# Design review: a minibinder against an EfeO-type cupredoxin-like protein

The target was an EfeO-type cupredoxin-like domain-containing protein from an Acidobacteriota bacterium.

Target sequence: MMVTWRFVRAGSMAILLAACADCSSSSPSPTPTPAPTPTPTPGGGTITIANNAVSPRNITIARGSQVTFVNNDSRRHDMYSNPHPEHTDCPEINDVGTLNPGQSRQTGNMNTVRTCGYHDHNQDTVVSLQGTITIQ

Starting binder: QLIIILMIQQLIRLFQQLQALYQQYQDIQRSQRHRQRQQRRQRNNRTRNQRRRNREDERNDRQQMQQLIRQARQLIQQIRQHIRDLFRFLQ

A model of the two together, with the target as the first chain:
């Protein structure tokens, strides 16, 4: 019994659909250039998120400077000041907030000499996403 | 035999992609709930910059959720087509 299988043609259509999915999946017009990320002030630092962990976890910065948080994870991370859930210790950190994959954001200028804790609001108990910023 | 294996593997990949979209959608909903709770707790303590960031994030979340819904619809259509093709092959 010969199964004249339309799936051979449907398989070809699936291949064409997959190719079209690559082409038609919003072949985006040239993505508008994102607004420039502000350059950190001298004495600031960068904290990178990857593999559900921040690095470096603890950073020291000069008074008046900013910390840039960079999300290199495929998942969003919501970075806020301790304590969870009020986020009141260092409100400048709350300027970061939500980081979608690939997004970078800066704290406000951190003008008070102190040590500030931070965490991921979506994963507030996950220690690998917690750390400190020490302002000197 | 090889054809059936390839069809099943592709179907598995499509379901894995759908699971990833669902996870992204849940993450957005979680961020929205937490932002709303923070706004209620701190309505007198937010800076102008934080209010602006919250408005931007709300707009971006709506756009991303719409995009995820569109992507899920396309993926569901692909899954349905592959299931039909598999059943036709197995007749």
């Amino acid at each position: 019994m010969m199964v004249t299988w339309r799936f051979v043609r449907a398989g070809s259509m699936a291949i064409l659909l997959a190719a079209c999915a690559d082409c038609s999946s919003s072949s985006p017009s040239p993505t508008p250039t994102p607004a420039p990320t502000p350059t950190p002030t001298p004495g600031g630092g960068t904290i990178t998120i990857a593999n559900n962990a921040v690095s470096p976890r603890n950073i020291t910065i000069a008074r008046g400077s900013q910390v840039t948080f960079v999300n290199n994870d495929s998942r969003r991370h919501d970075m806020y000041s301790n304590p969870h859930p009020e986020h009141t210790d260092c409100p400048e950190i709350n300027d970061v907030g939500t980081l979608n994959p690939g997004q970078s954001r800066q704290t406000g200028n951190m003008n008070t000499v102190r040590t500030c804790g931070y965490h991921d609001h979506n994963q507030d108990t996950v220690v690998s996403l917690q750390g400190t910023i020490t302002i000197q | 035999q090889l054809i059936i294996i390839l069809m099943i593997q592709q179907l598995i990949r499509l379901f894995q992609q759908l699971q990833a979209l669902y996870q992204q959608y849940q993450d957005i909903q979680r961020s929205q709930r937490h932002r709303q709770r923070q706004q209620r707790r701190q309505r007198n303590n937010r800076t102008r910059n934080q209010r602006r960031r919250n408005r931007e994030d709300e707009r971006n979340d709506r756009q991303q959720m719409q995009q995820l819904i569109r992507q899920a619809r396309q993926l569901i259509q692909q899954i349905r087509q592959h299931i039909r093709d598999l059943f036709r092959f197995l007749q």

All structures and binding changes described here were predicted by a computational model, and none was measured.

## 1. Design R30K/R88E/F89Y

In the R30K/R88E/F89Y variant, the binder's predicted hold on the target was stronger, making it the current lead. On binder helix 1, R30 had rested against target N122, close to the like charge of target R75. K30 kept the packing without that close approach, which may have eased repulsion. The pose also shifted, and binder H34 replaced Q38 in hydrogen bonding to target H87. Binder positions 88 and 89 made no lasting contact, so K30 was the likeliest contributor, though it was not tested alone.

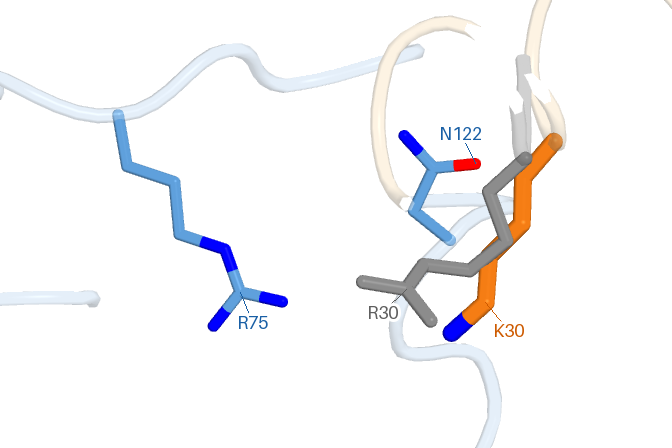
R30K is shown with target R75 and N122, with the old side chain gray, the new one orange and target residues blue. Here and below, any dashes link polar atoms that lie close in one sampled model; a bond that most other predictions lack is treated as absent in the text.

## 2. Design I28E/Q50N/R53V

The predicted effect of I28E/Q50N/R53V on binding was severely detrimental. In the current lead, binder I28 lay against target R76, while Q50 on helix 2 hydrogen-bonded to target D95. Binder R53 bonded to the D95 backbone and packed against target R105 despite their shared charge. Valine cannot make that side-chain bond, and the shorter N50 may have fallen out of reach, but the variant had no reliable pose in which to check either idea.

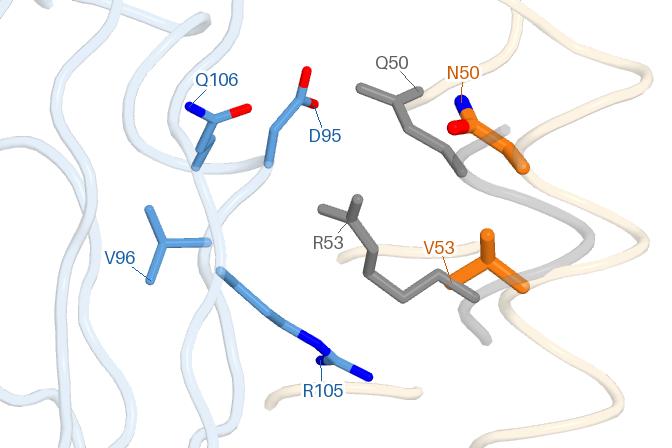
R53V and Q50N are overlaid on the earlier pose beside target D95, V96, R105 and Q106.

## 3. Design I28E/Q38W/R41Y/R53I

In silico, I28E/Q38W/R41Y/R53I sharply lowered affinity for the target. Binder Q38 and R41, late in helix 1, had only grazed the target loop around E86. Aromatic rings might have crowded that loop, but the binder could not be placed with confidence. This design also repeated I28E and the loss of a polar side chain at position 53, so the rings could not be singled out.

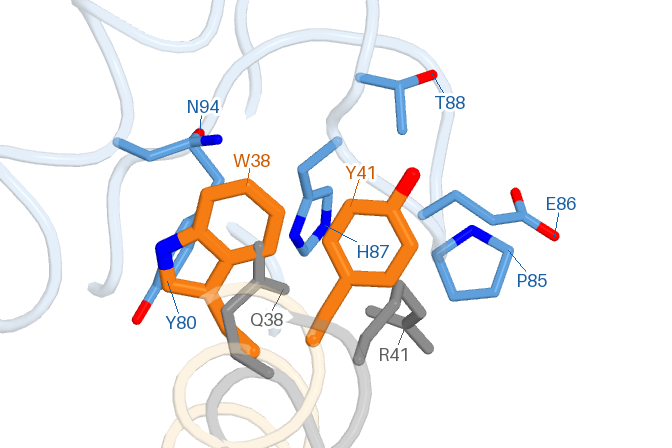
Q38W and R41Y appear with target Y80, P85, E86, H87, T88 and N94.

## 4. Design R35Q/R53M/E56M/Q64H

With R35Q/R53M/E56M/Q64H, the binder's modelled hold was weaker. It adopted a different pose, in which binder H64 lay against target Y80, H87 and H121, whereas Q64 had hydrogen-bonded to target R76 and N100. Binder Q35 replaced a like-charge approach to R76 with a hydrogen bond. However, position 53 left target D95 and R105, and the new methionines merely brushed the surface. The gains apparently did not repay the loss of helix 2's original footing.

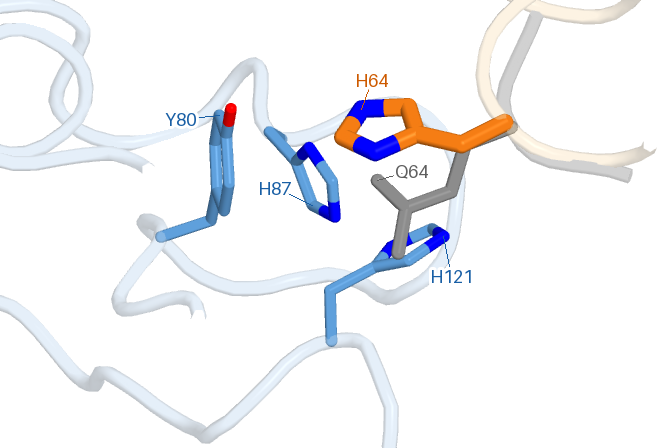
Q64H is shown with target Y80, H87 and H121, with the old binder overlaid on the new pose.

## 5. Design H34F/Q50N/R53I/D61Y

The computed effect of H34F/Q50N/R53I/D61Y was strongly unfavorable. Binder H34 had hydrogen-bonded to target Y80 and H87, which phenylalanine cannot do. D61Y removed the charge behind a salt bridge to target R76, while the other edits again altered the partners of target D95. No dependable pose emerged, and any of these changes could have been responsible.

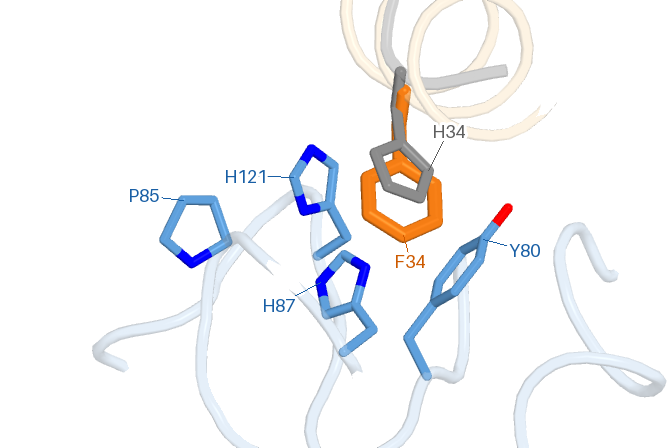
H34F is overlaid on the earlier pose among target Y80, P85, H87 and H121.

## 6. Design D27G/R53L

D27G/R53L was predicted to lower affinity greatly. Glycine removed binder D27's salt bridge to target R75 and may have loosened helix 1, while leucine could not reproduce R53's bond to the target D95 backbone. The binding geometry was again uncertain. Every design with a hydrophobic residue at position 53 had fared worse, suggesting a need for polarity there, although each carried other edits.

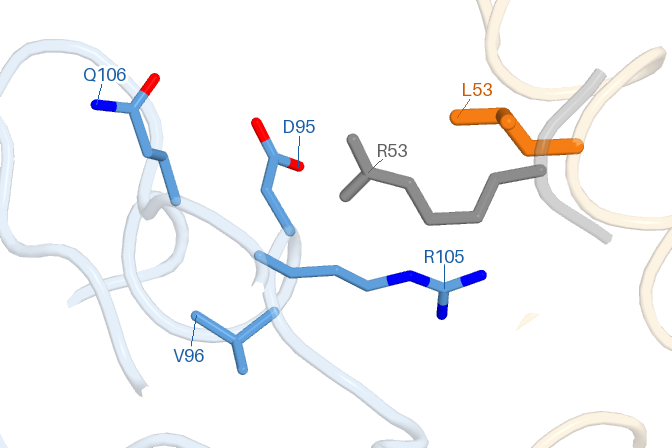
R53L is overlaid on the earlier pose near target D95, V96, R105 and Q106.

## 7. Design I3L/R53N/N54D/D57S

In the I3L/R53N/N54D/D57S variant, the predicted hold was stronger, and all four edits were carried forward. Binder N53 preserved the bond to the target D95 backbone and the packing against target R105, and its own backbone now bonded to R105. Asparagine plausibly supplied the useful polarity without arginine's repulsion.

Binder S57 made a hydrogen bond to R105 in place of D57's salt bridge, while L3 and D54 had no persistent target partners. The shifted pose also let helix 1 bond to target T98, H87 and the P85 backbone, so no single edit could take the credit.

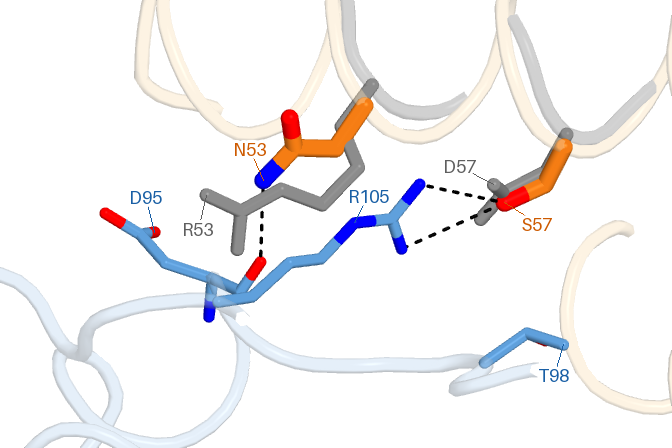
R53N and D57S are shown with target D95, T98 and R105, with the old binder overlaid on the new pose.

## 8. Design Y22M/H34M/I76Y

The predicted effect of Y22M/H34M/I76Y was roughly neutral, and the current lead stayed. Binder M34 packed against target Y80, H87 and H121 but lacked histidine's hydrogen bond to H121. That packing, or a new bond from binder E56 to target Q103, may have compensated. Binder positions 22 and 76 remained outside the stable interface.

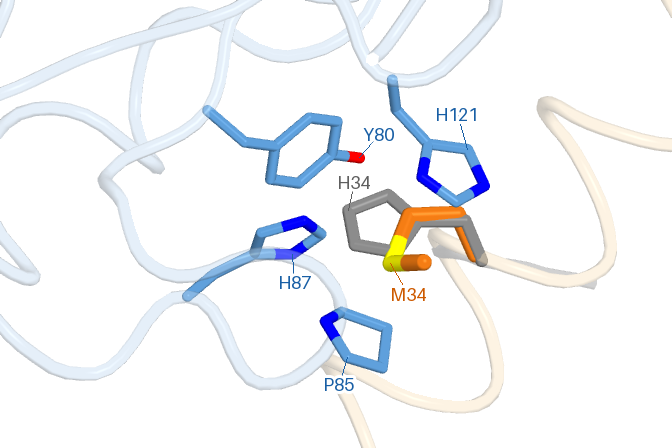
H34M is shown with target Y80, P85, H87 and H121, with the old binder overlaid on the new pose.

## 9. Design Y22H

In silico, Y22H left affinity about the same, and it was not kept. Neither ring at this helix 1 position engaged the target consistently, so there was apparently little to gain or lose.

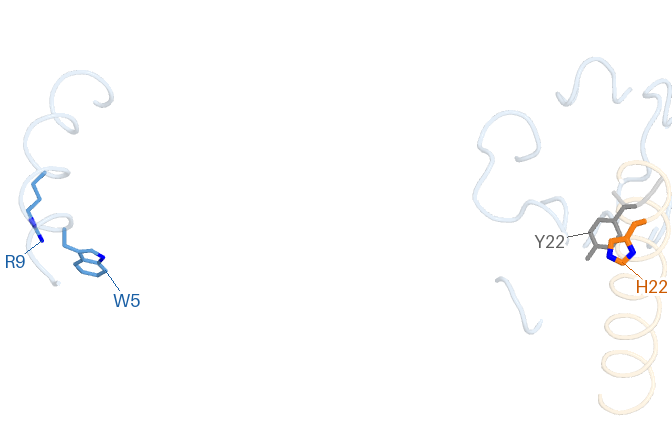
Y22H appears with target W5 and R9.

## 10. Design Y22I/Q38M/I69R

With Y22I/Q38M/I69R, the modelled hold was essentially unchanged, and the current lead stood. Binder M38 gave up glutamine's hydrogen bond to target H87 but packed against both H87 and Y80, while binder H34 picked up a bond to H87. Binder I22 and R69 found no regular partners. Taken together, the changes appeared to balance.

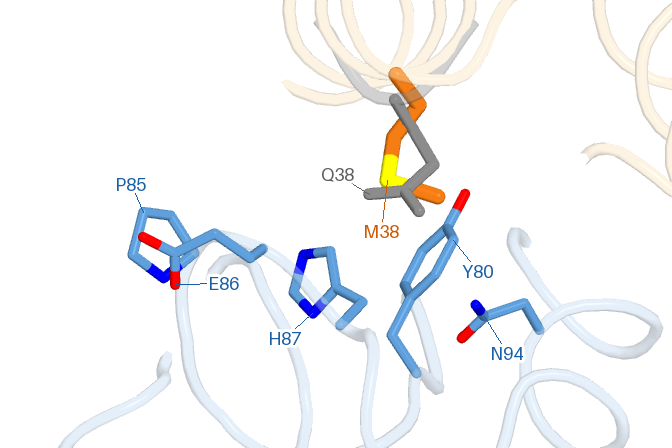
Q38M is shown beside target Y80, P85, E86, H87 and N94.

## 11. Design Q38M/T47S

The computed effect of Q38M/T47S was favorable, and this design became the current lead. Binder M38 again lay against target Y80 and H87, rings that suit a flexible, sulfur-containing side chain. In the binder's loop, S47 retained threonine's hydrogen bond to target D95. Binder Q42 gained a bond to the target E86 backbone as binder R41 lost its bond to that of P85.

Because design 10 also contained Q38M, the difference lay either in T47S or in omitting Y22I/I69R. The contacts did not settle which.

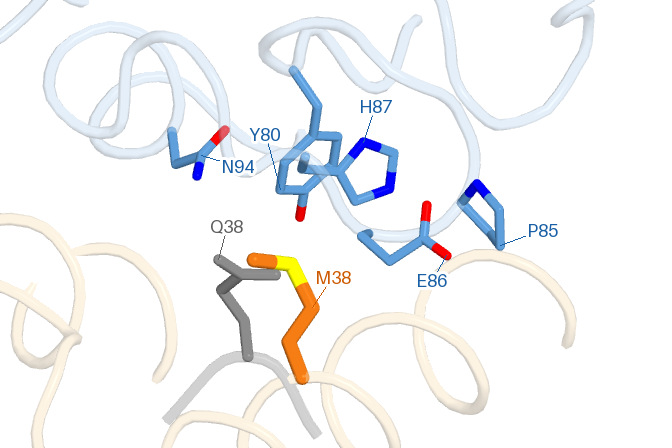
Q38M appears among target Y80, P85, E86, H87 and N94.

## 12. Design L21M

L21M was not predicted to alter affinity appreciably, and it was set aside. It exchanged similar hydrophobic side chains at a helix 1 position that made no sustained target contact.

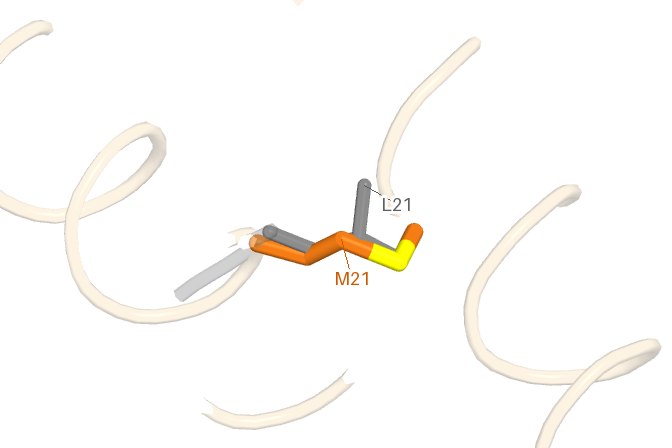
L21M is shown with the old binder overlaid on the new pose and no target residue near enough to draw.

## 13. Design H34N

In the H34N variant, the binder's predicted hold was stronger, and the edit joined the current lead. Histidine had packed against target Y80, H87 and H121 and bonded to both histidines. The smaller N34 hydrogen-bonded to Y80 and stayed against H121.

As the pose adjusted, new bonds linked the binder D27 backbone to target N122, binder R37 to the target P85 backbone, and binder Q64 to target N100. The gain belonged to this edit alone, perhaps because a compact polar side chain let both helices settle better.

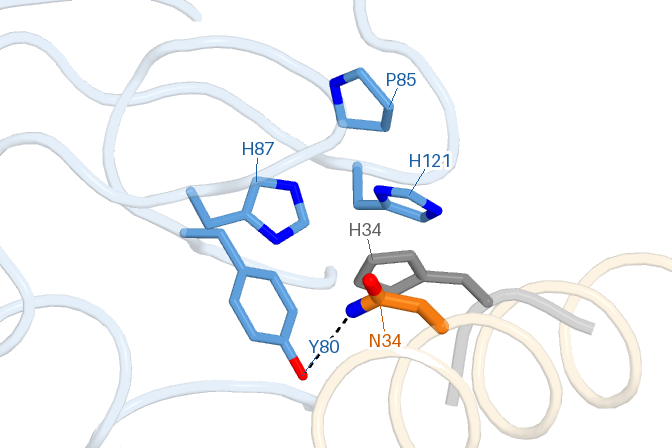
H34N is shown with target Y80, P85, H87 and H121.

## 14. Design K30S/N34P/Q42L/L90M

The modelled effect of K30S/N34P/Q42L/L90M was highly detrimental. Binder P34 still touched target Y80 and H121 but lost the bond to Y80, and proline may have distorted helix 1. Consistent with that, binder D27 lost its contacts with target R75, R76 and N122. Binder L42 also gave up the bond to the target E86 backbone. A new bond from binder S30 to target N122 was evidently insufficient, and binder M90 stayed off the interface.

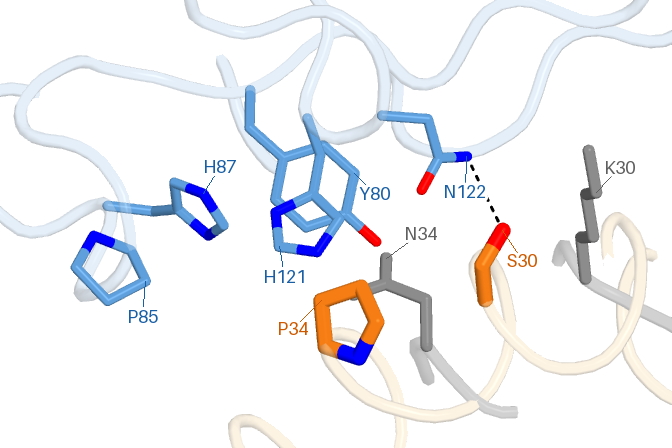
N34P and K30S appear with target Y80, P85, H87, H121 and N122.

## 15. Design I8S/F15Y/I28Q/F87A

In silico, I8S/F15Y/I28Q/F87A made little difference to affinity, and it was not adopted. Binder Q28 leaned on target R76 as isoleucine had, suggesting that this contact did not require a hydrophobic residue. The other edited positions had no stable target partners.

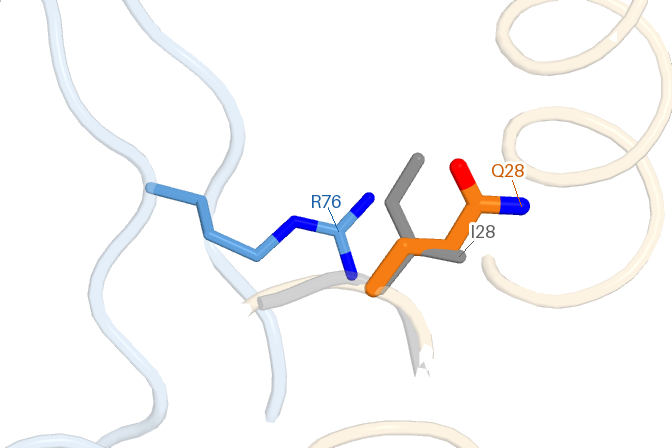
I28Q is shown beside target R76.

## 16. Design Q16M/S31D/M38T/N49E

With Q16M/S31D/M38T/N49E, the predicted hold was far weaker. Binder S31 had hydrogen-bonded to target R76, D78 and N122, and an aspartate there might have been repelled by D78. Threonine was probably too short to match binder M38's packing against target Y80, H87 and N94. N49E added a negative charge near target D95, whereas binder position 16 had been uninvolved. Without a trustworthy pose, these explanations remained tentative.

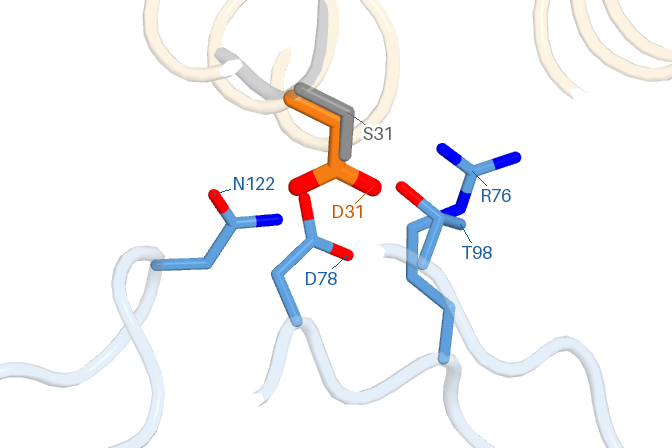
S31D is overlaid on the earlier pose with target R76, D78, T98 and N122.

## Final design and guidance

Design 13 was the best overall, with a confidently modelled interface and far better predicted binding than the start. It carried I3L/R30K/H34N/Q38M/T47S/R53N/N54D/D57S/R88E/F89Y.

Final binder: QLLIILMIQQLIRLFQQLQALYQQYQDIQKSQRNRQRMQRRQRNNRSRNQRRNDRESERNDRQQMQQLIRQARQLIQQIRQHIRDLFEYLQ

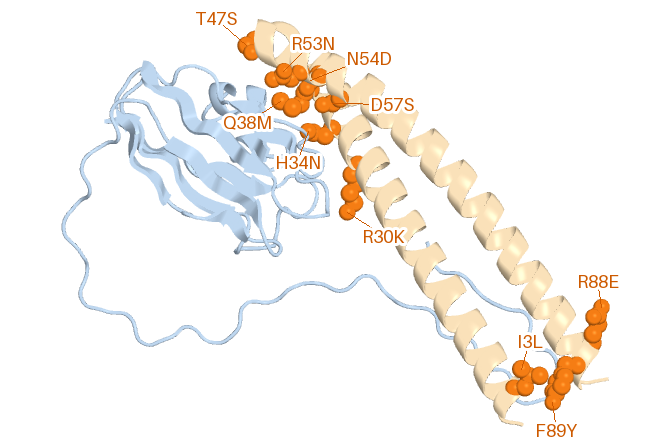
The final complex is shown with the target pale blue, the binder pale orange and side chains that differ from the start as orange spheres.

The predictions favored a largely polar interface spread over both binder helices. Acidic D27 and D61 paired with target R75 and R76, and a small, neutral S31 bonded to target R76, D78 and N122. Facing target Y80 and its neighboring histidines, they favored a compact amide at binder position 34, the only gain isolated by a single edit, and less certainly methionine at 38. Target D95 and R105 were best met by polar side chains, namely binder S47, Q50, N53, E56 and S57. Replacing binder arginines 30 and 53, each near a target arginine, accompanied improvements.

The predictions disfavored designs with a hydrophobic residue at binder position 53, proline at 34, an acid at 28 or 31, or no acid at 27 or 61. Each of those warnings came from combined edits, with position 53 the most often repeated.